User: The target is a metalloregulator ArsR/SmtB family transcription factor from Alphaproteobacteria, possibly just one domain, and the binder is a nanobody.

Target sequence: METEEAADVLAKLGHPVRLRIVQYLVQAGEKGLSVGEIQGLLDIPASTLSHHISNLIAGDLIRQERESRTLRCFVNYKKVEGLVQLLTDKCCMGVDLSHTEAVTEDS

Starting design: QVQLVESGGGLVQPGGSLRLSCAASRSLDDALLAGWYRQAPGKERESVASHVLGILTRYADSVKGRFTISRDNAKNTVYLQMNSLKPEDTAVYYCTTFYFDSGAASWGQGTQVTVSS

In silico complex, binder last:
Amino acid sequence: METEEAADVLAKLGHPVRLRIVQYLVQAGEKGLSVGEIQGLLDIPASTLSHHISNLIAGDLIRQERESRTLRCFVNYKKVEGLVQLLTDKCCMGVDLSHTEAVTEDS
Amino acid sequence: QVQLVESGGGLVQPGGSLRLSCAASRSLDDALLAGWYRQAPGKERESVASHVLGILTRYADSVKGRFTISRDNAKNTVYLQMNSLKPEDTAVYYCTTFYFDSGAASWGQGTQVTVSS
């Protein structure tokens, strides 16, 4: 996963509702969840949920399939695995702030 | 800023077990990453075990089958069960979390694990 693609994925996940949607869909596995099931879990207006789902689809984090008269959502496991690899790589290791002169920041 | 407090380290003989705990000052429900890293003397800090997106689990190849990460969201605590310990596991073990809105990982002060006879 390239850095720019990763940044786009993280921007899409930078909302509590969208993060929760992805978490529920990862838990649901190959079965996925219908839009109605997701709405029930989140207890939010349908128009708000539709906005967030569209955002996640645009980021290629989820996909939808029609199941009879119902839309069912699934997580893109390849994208999630790429994000996992990024977050568990050296990107989360300690920060070296010695670059600047005598001023140091302690966390 | 998230405060993380590790506990459970110590001295143990090869083949022994330890269980590390990390109490977090912020809910783990929203963490993109919560996990354990370690640093042996003279080496870079390396990932040991992680929960990603709150439900995905990743282990370093060197610890698979011996270590188990778990968590208790009600207590905001992450655990690392370490079994079949080897001298090569000797390191300072750090708890870490990463939240989307923090811009950087938070780290505990570390707990020493020493495996020797």

How does this design sit on the target?

Expert: It has no reliably predicted position. All structures and binding effects here are computed, not measured. Residues are numbered sequentially along each chain, without an antibody numbering scheme.

User: What does I55A do in the binder's CDR2?

Expert: It performs about the same in silico. Neither isoleucine nor the smaller alanine yields a dependable pose, so there are no contacts to compare. The start remains the working design.

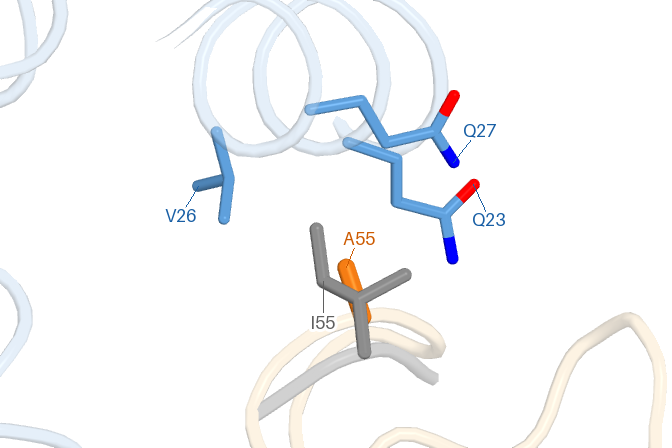
I55A near target Q23, V26 and Q27, with the old side chain gray, the new one orange and target residues blue. These views use one predicted model apiece and draw its polar contacts as dashes; some don't hold up in repeat predictions, and the text doesn't count them.

User: And F100Y, in CDR3?

Expert: This outperforms the start in silico and becomes the working design. A defined pose emerges, with Y100 against target G14 and P16. Tyrosine adds only a hydroxyl, which may suit this partly polar patch.

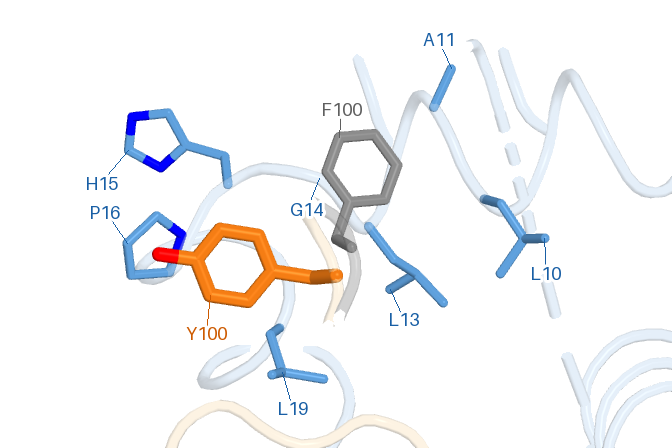
F100Y with target G14, H15, P16 and L19.

User: What about L32R in CDR1 together with F98A in CDR3?

Expert: The pair underperforms badly in silico and is dropped. Binder L32 rests on target L19, and F98 on target L87 and C92; once they are mutated, the pose is uncertain. Both mutations remove hydrophobic packing, but their effects can't be separated.

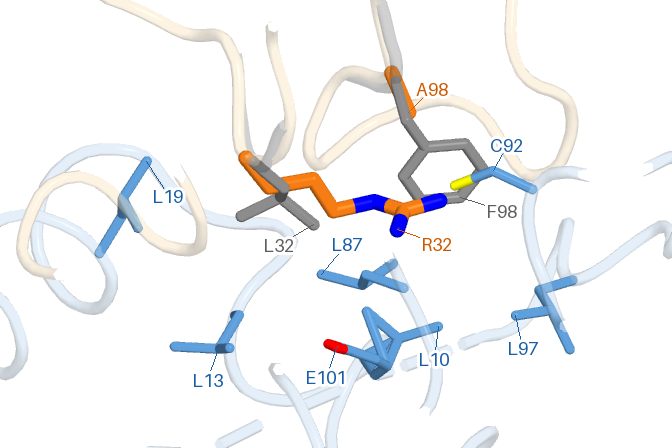
L32R and F98A laid onto the earlier design's pose, near target L19, L87 and C92.

User: How does G103R in CDR3 fare?

Expert: It outperforms by a wide margin in silico, giving a new working design. The glycine grazes target V95, D96 and L97, the arginine only L97. Elsewhere, binder D30 gains a salt bridge to target R20, and Y100 extends to target H15 and L19. The benefit may be indirect, perhaps from a less flexible loop.

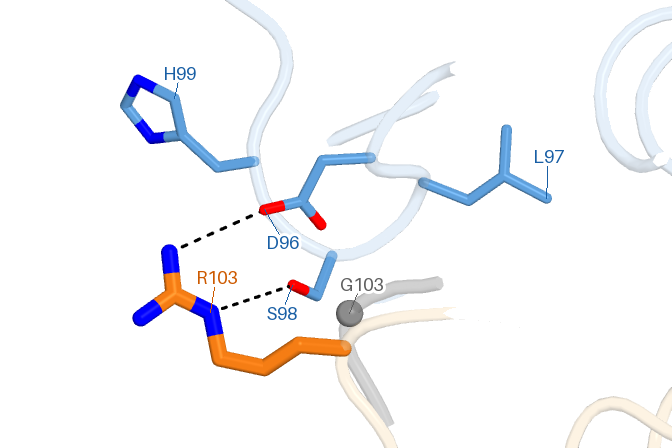
G103R with target D96, L97, S98 and H99.

User: What happens with D30R in CDR1?

Expert: It heavily underperforms in silico, so D30 stays. The aspartate pairs with target R20, while arginine leaves no trustworthy pose. Replacing an attraction with two facing positive charges is the likely cause.

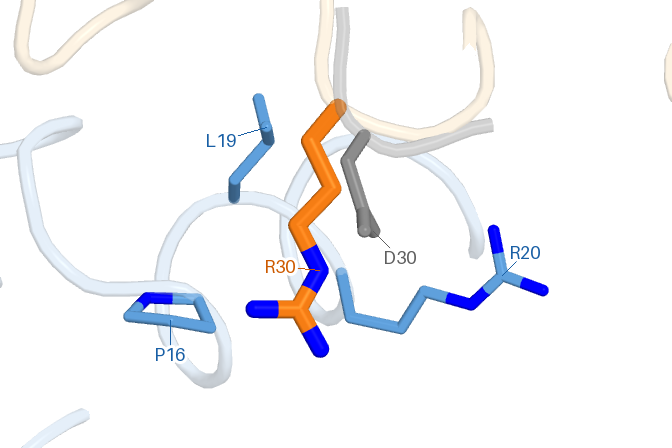
D30R with target P16, L19 and R20.

User: And V52M in CDR2, plus R103K in CDR3?

Expert: In silico, this design greatly underperforms and is set aside. Binder V52 touches target V84, and methionine reaches T88 too. K103 brushes target V95, D96 and S98 where R103 brushes L97. These contacts don't explain the drop, and either mutation could be responsible.

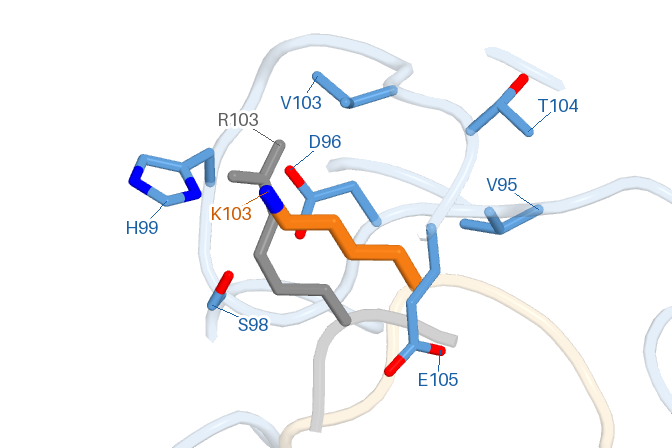
R103K with target V95, D96 and S98.

User: What if Y100F restores the original CDR3 residue?

Expert: The reversion underperforms sharply in silico, and tyrosine is kept. Y100 covers target G14, H15, P16 and L19, but with phenylalanine the pose becomes unreliable. The hydroxyl appears to matter, though no specific hydrogen bond accounts for it.

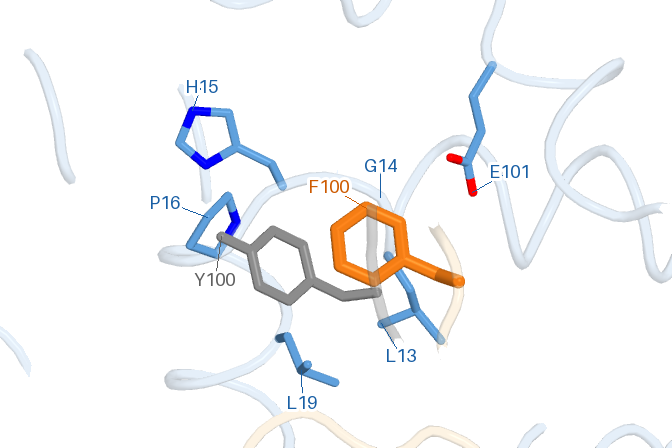
Y100F with target G14, H15, P16 and L19.

User: How about L56I in CDR2 with S102Q in CDR3?

Expert: Together they underperform by a lot in silico, and neither is retained. Binder residue 56 keeps target V26 and adds V84, while 102 has no stable contact either way. However, binder D29 loses its backbone hydrogen bond to target R20, and L33 leaves target L87 and T88. The binder may shift, though which mutation is responsible is unclear.

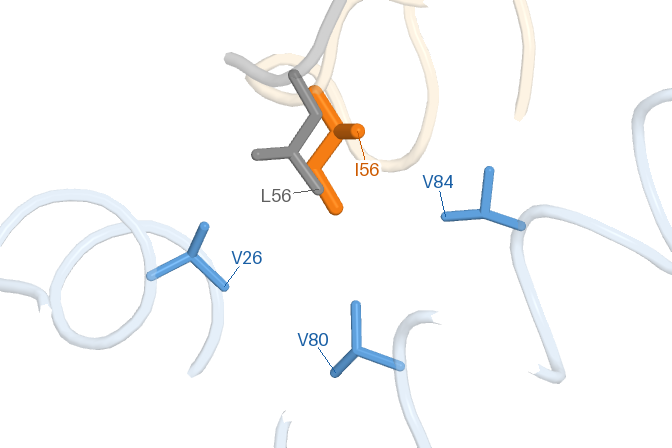
L56I with target V26, V80 and V84.

User: What does Y100N do in CDR3?

Expert: It severely underperforms the working design in silico and is discarded. Tyrosine's contacts with target G14, H15, P16 and L19 give way to an uncertain pose. Asparagine is polar without a ring and phenylalanine is the reverse, so the site seems to need both features.

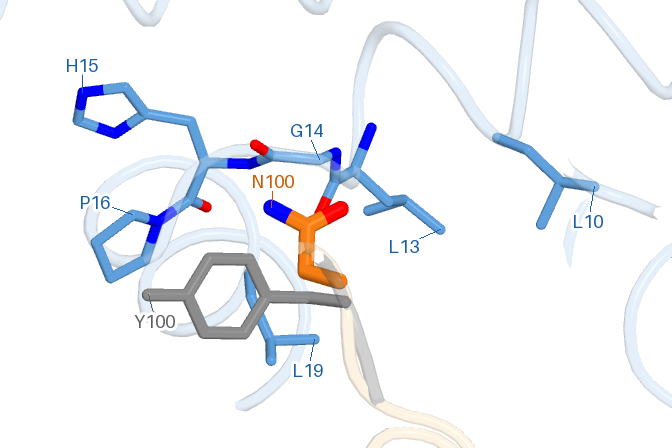
Y100N laid onto the earlier design's pose, near target G14, H15, P16 and L19.

User: And L53A, in CDR2?

Expert: Alanine underperforms markedly in silico, so leucine stays. Binder L53 sits against target L83 and makes a backbone hydrogen bond to Q23, whereas A53 gives no settled pose. The methyl group probably leaves a hydrophobic pocket underfilled.

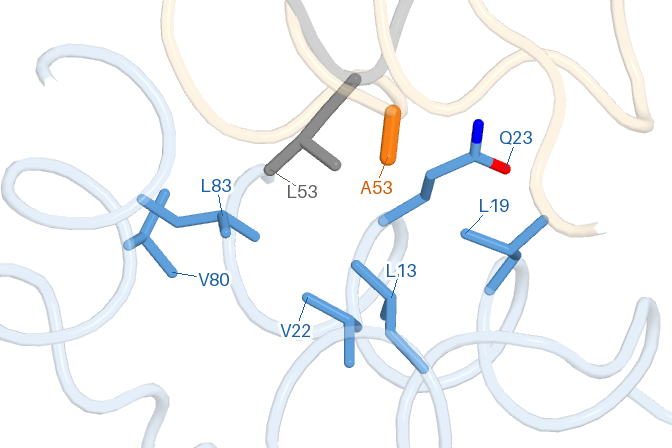
L53A with target L19, Q23, V80 and L83.

User: What comes of R58H in CDR2 with A104R in CDR3?

Expert: This pair outperforms in silico, and both enter the working design. H58 gives up arginine's salt bridge to target E81, keeps V84 and adds T88. Residue 104 has no persistent contact before or after. Binder L32 also loses target L19, and framework Y37 its hydrogen bond to the target's T88 backbone. The contacts don't clearly explain the gain, and neither mutation can be credited alone.

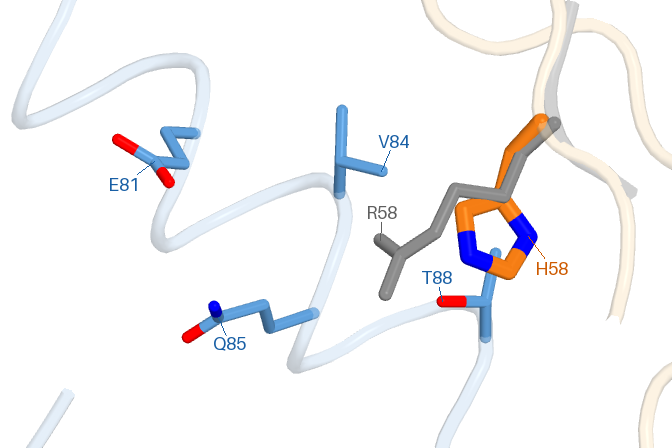
R58H with target E81, V84 and T88.

User: How does L56K in CDR2 compare?

Expert: It underperforms substantially in silico, so L56 remains. Lysine trades leucine's contact with target V26 for a salt bridge to E81. Binder L32 and Y37 regain the contacts just lost, but D29 loses a backbone hydrogen bond to target Q23. An exposed charge pair may be poor compensation for hydrophobic packing.

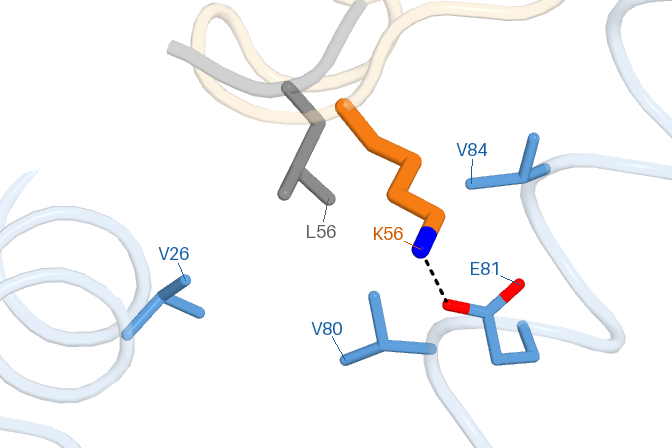
L56K with target V26, V80, E81 and V84.

User: And L53F, also in CDR2?

Expert: Phenylalanine strongly underperforms in silico and isn't adopted. It keeps leucine's contacts with target Q23 and L83 and adds L13 and V80. Binder L32 also gains target L19, and A105 gains C92. Extra contacts don't explain a drop, but given the alanine result, the pocket may best fit something leucine-sized.

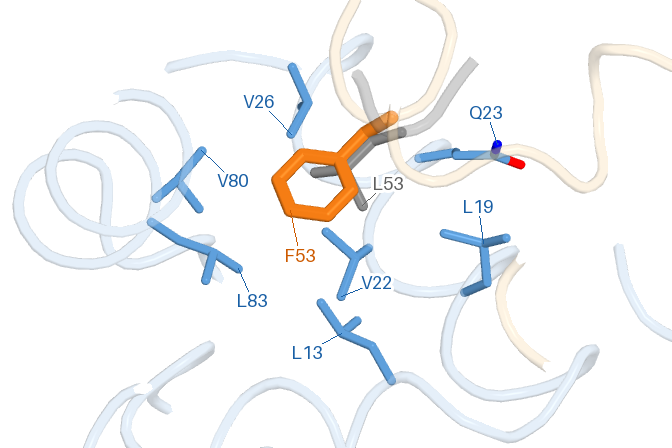
L53F with target L13, Q23, V80 and L83.

User: What about I55V in CDR2?

Expert: Valine outperforms isoleucine in silico and joins the working design. Binder I55 lies against target Q23, V26 and Q27, and V55 against the latter two. A shorter branched side chain may fit this helix surface more comfortably.

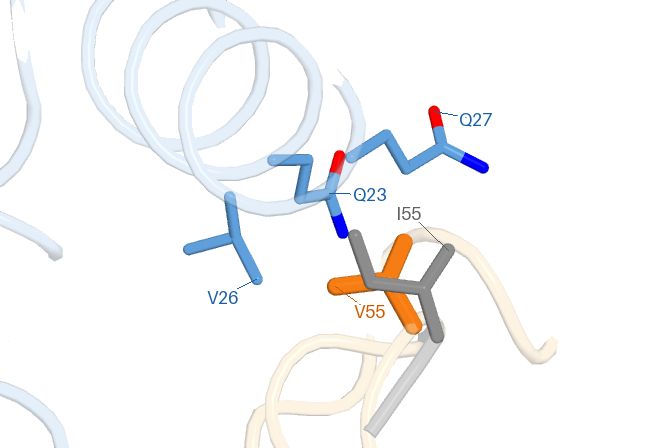
I55V with target Q23, V26 and Q27.

User: And its CDR2 neighbor, G54A?

Expert: The design outperforms in silico, so alanine is carried forward. Both residues only skim target Q23, leaving the gain unexplained by contacts. Alanine might steady the loop by restricting its backbone.

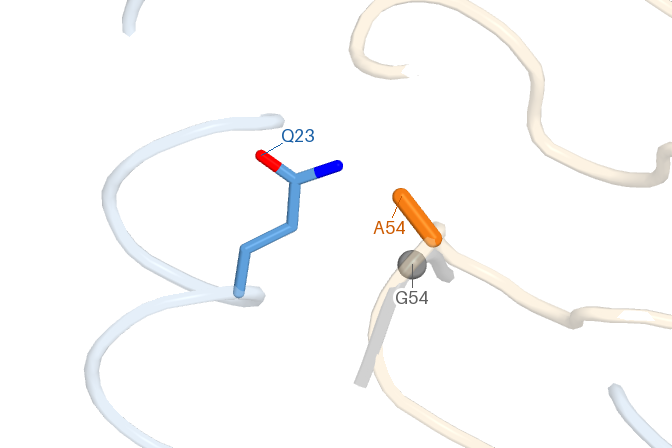
G54A with target Q23.

User: What does D29Y do in CDR1?

Expert: It comes out roughly level in silico, and the working design keeps D29. Both residues make backbone hydrogen bonds to target R20 and Q23, which may be why the side chain matters little.

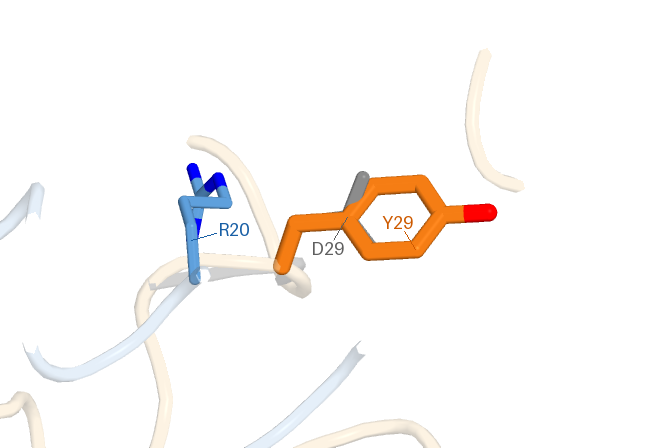
D29Y with target R20.

User: How does V52Y in CDR2 fare?

Expert: It underperforms in silico, so valine stays. Tyrosine keeps target V84, adds L87 and hydrogen bonds to T88, while binder R103 gains target S98. But binder Y37 switches its hydrogen bond from the target's L87 backbone to T88's, S47 loses target T88, and L53 loses target L83. The bulky ring seems to displace its neighbors.

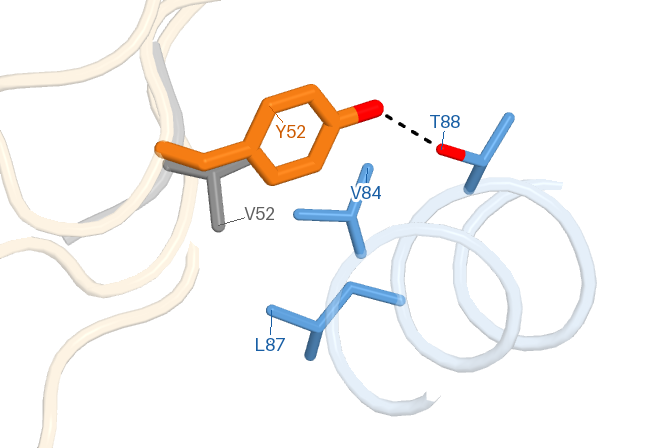
V52Y with target V84, L87 and T88.

User: And V55P in CDR2?

Expert: Proline underperforms in silico and is not kept. In the working design, V55 reaches target Q23, V26 and Q27; proline misses Q23. Binder R45, L53 and F98 gain target M93, V80 and L97 respectively, yet proline's constrained backbone may suit the loop less well.

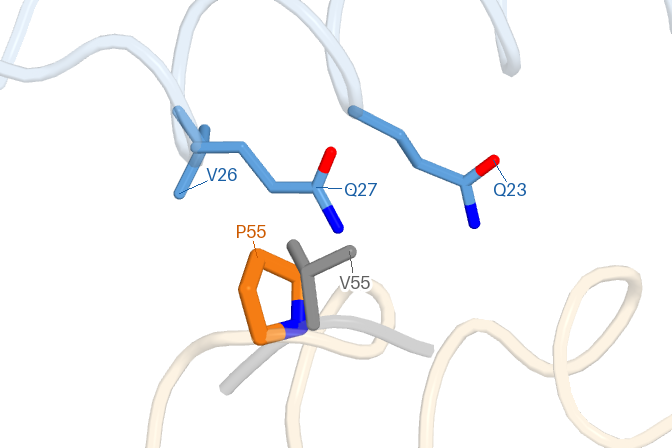
V55P with target Q23, V26 and Q27.

User: Which design is best overall?

Expert: The one carrying G54A, I55V, R58H, F100Y, G103R and A104R. It far outperforms the start in silico, with a confidently predicted interface.

Final design: QVQLVESGGGLVQPGGSLRLSCAASRSLDDALLAGWYRQAPGKERESVASHVLAVLTHYADSVKGRFTISRDNAKNTVYLQMNSLKPEDTAVYYCTTFYYDSRRASWGQGTQVTVSS

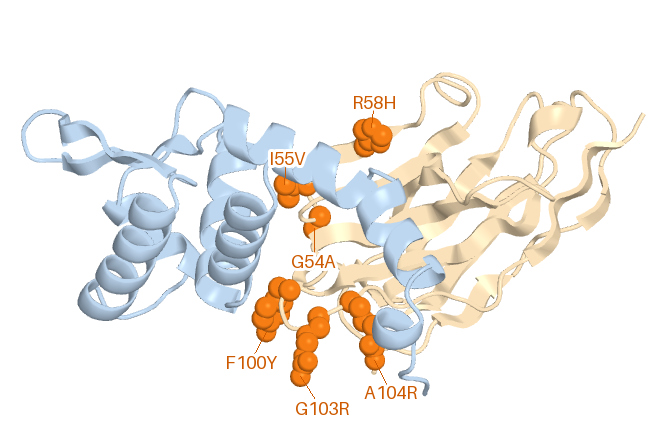
The whole final complex, with the target pale blue, the binder pale orange and side chains that differ from the start as orange spheres.

User: So what does this target want from a binder?

Expert: The predictions favor hydrophobic coverage of its helices, edged with polar contacts. Binder L32, L33 and F98 cover target L10, L13 and L87. In CDR2, V52 and H58 meet target V84, L53 meets L83, and V55 and L56 meet V26. Framework Y37 and W107 lie against target M93.

The clearest preferences are for tyrosine at binder position 100, over target G14 to P16 and L19, an acidic residue at 30 facing target R20, and leucine at 53. Valine at 55, alanine at 54 and arginine at 103 are also favored, the last two with little direct contact. Position 29 binds through its backbone in the models and tolerates tyrosine.

The predictions argue against positive charge at 30 or 56, aromatic bulk at 52 or 53, alanine at 53, proline at 55, and losing either the ring or the hydroxyl at 100. Added contacts alone are a poor guide, since several designs gain them and still underperform.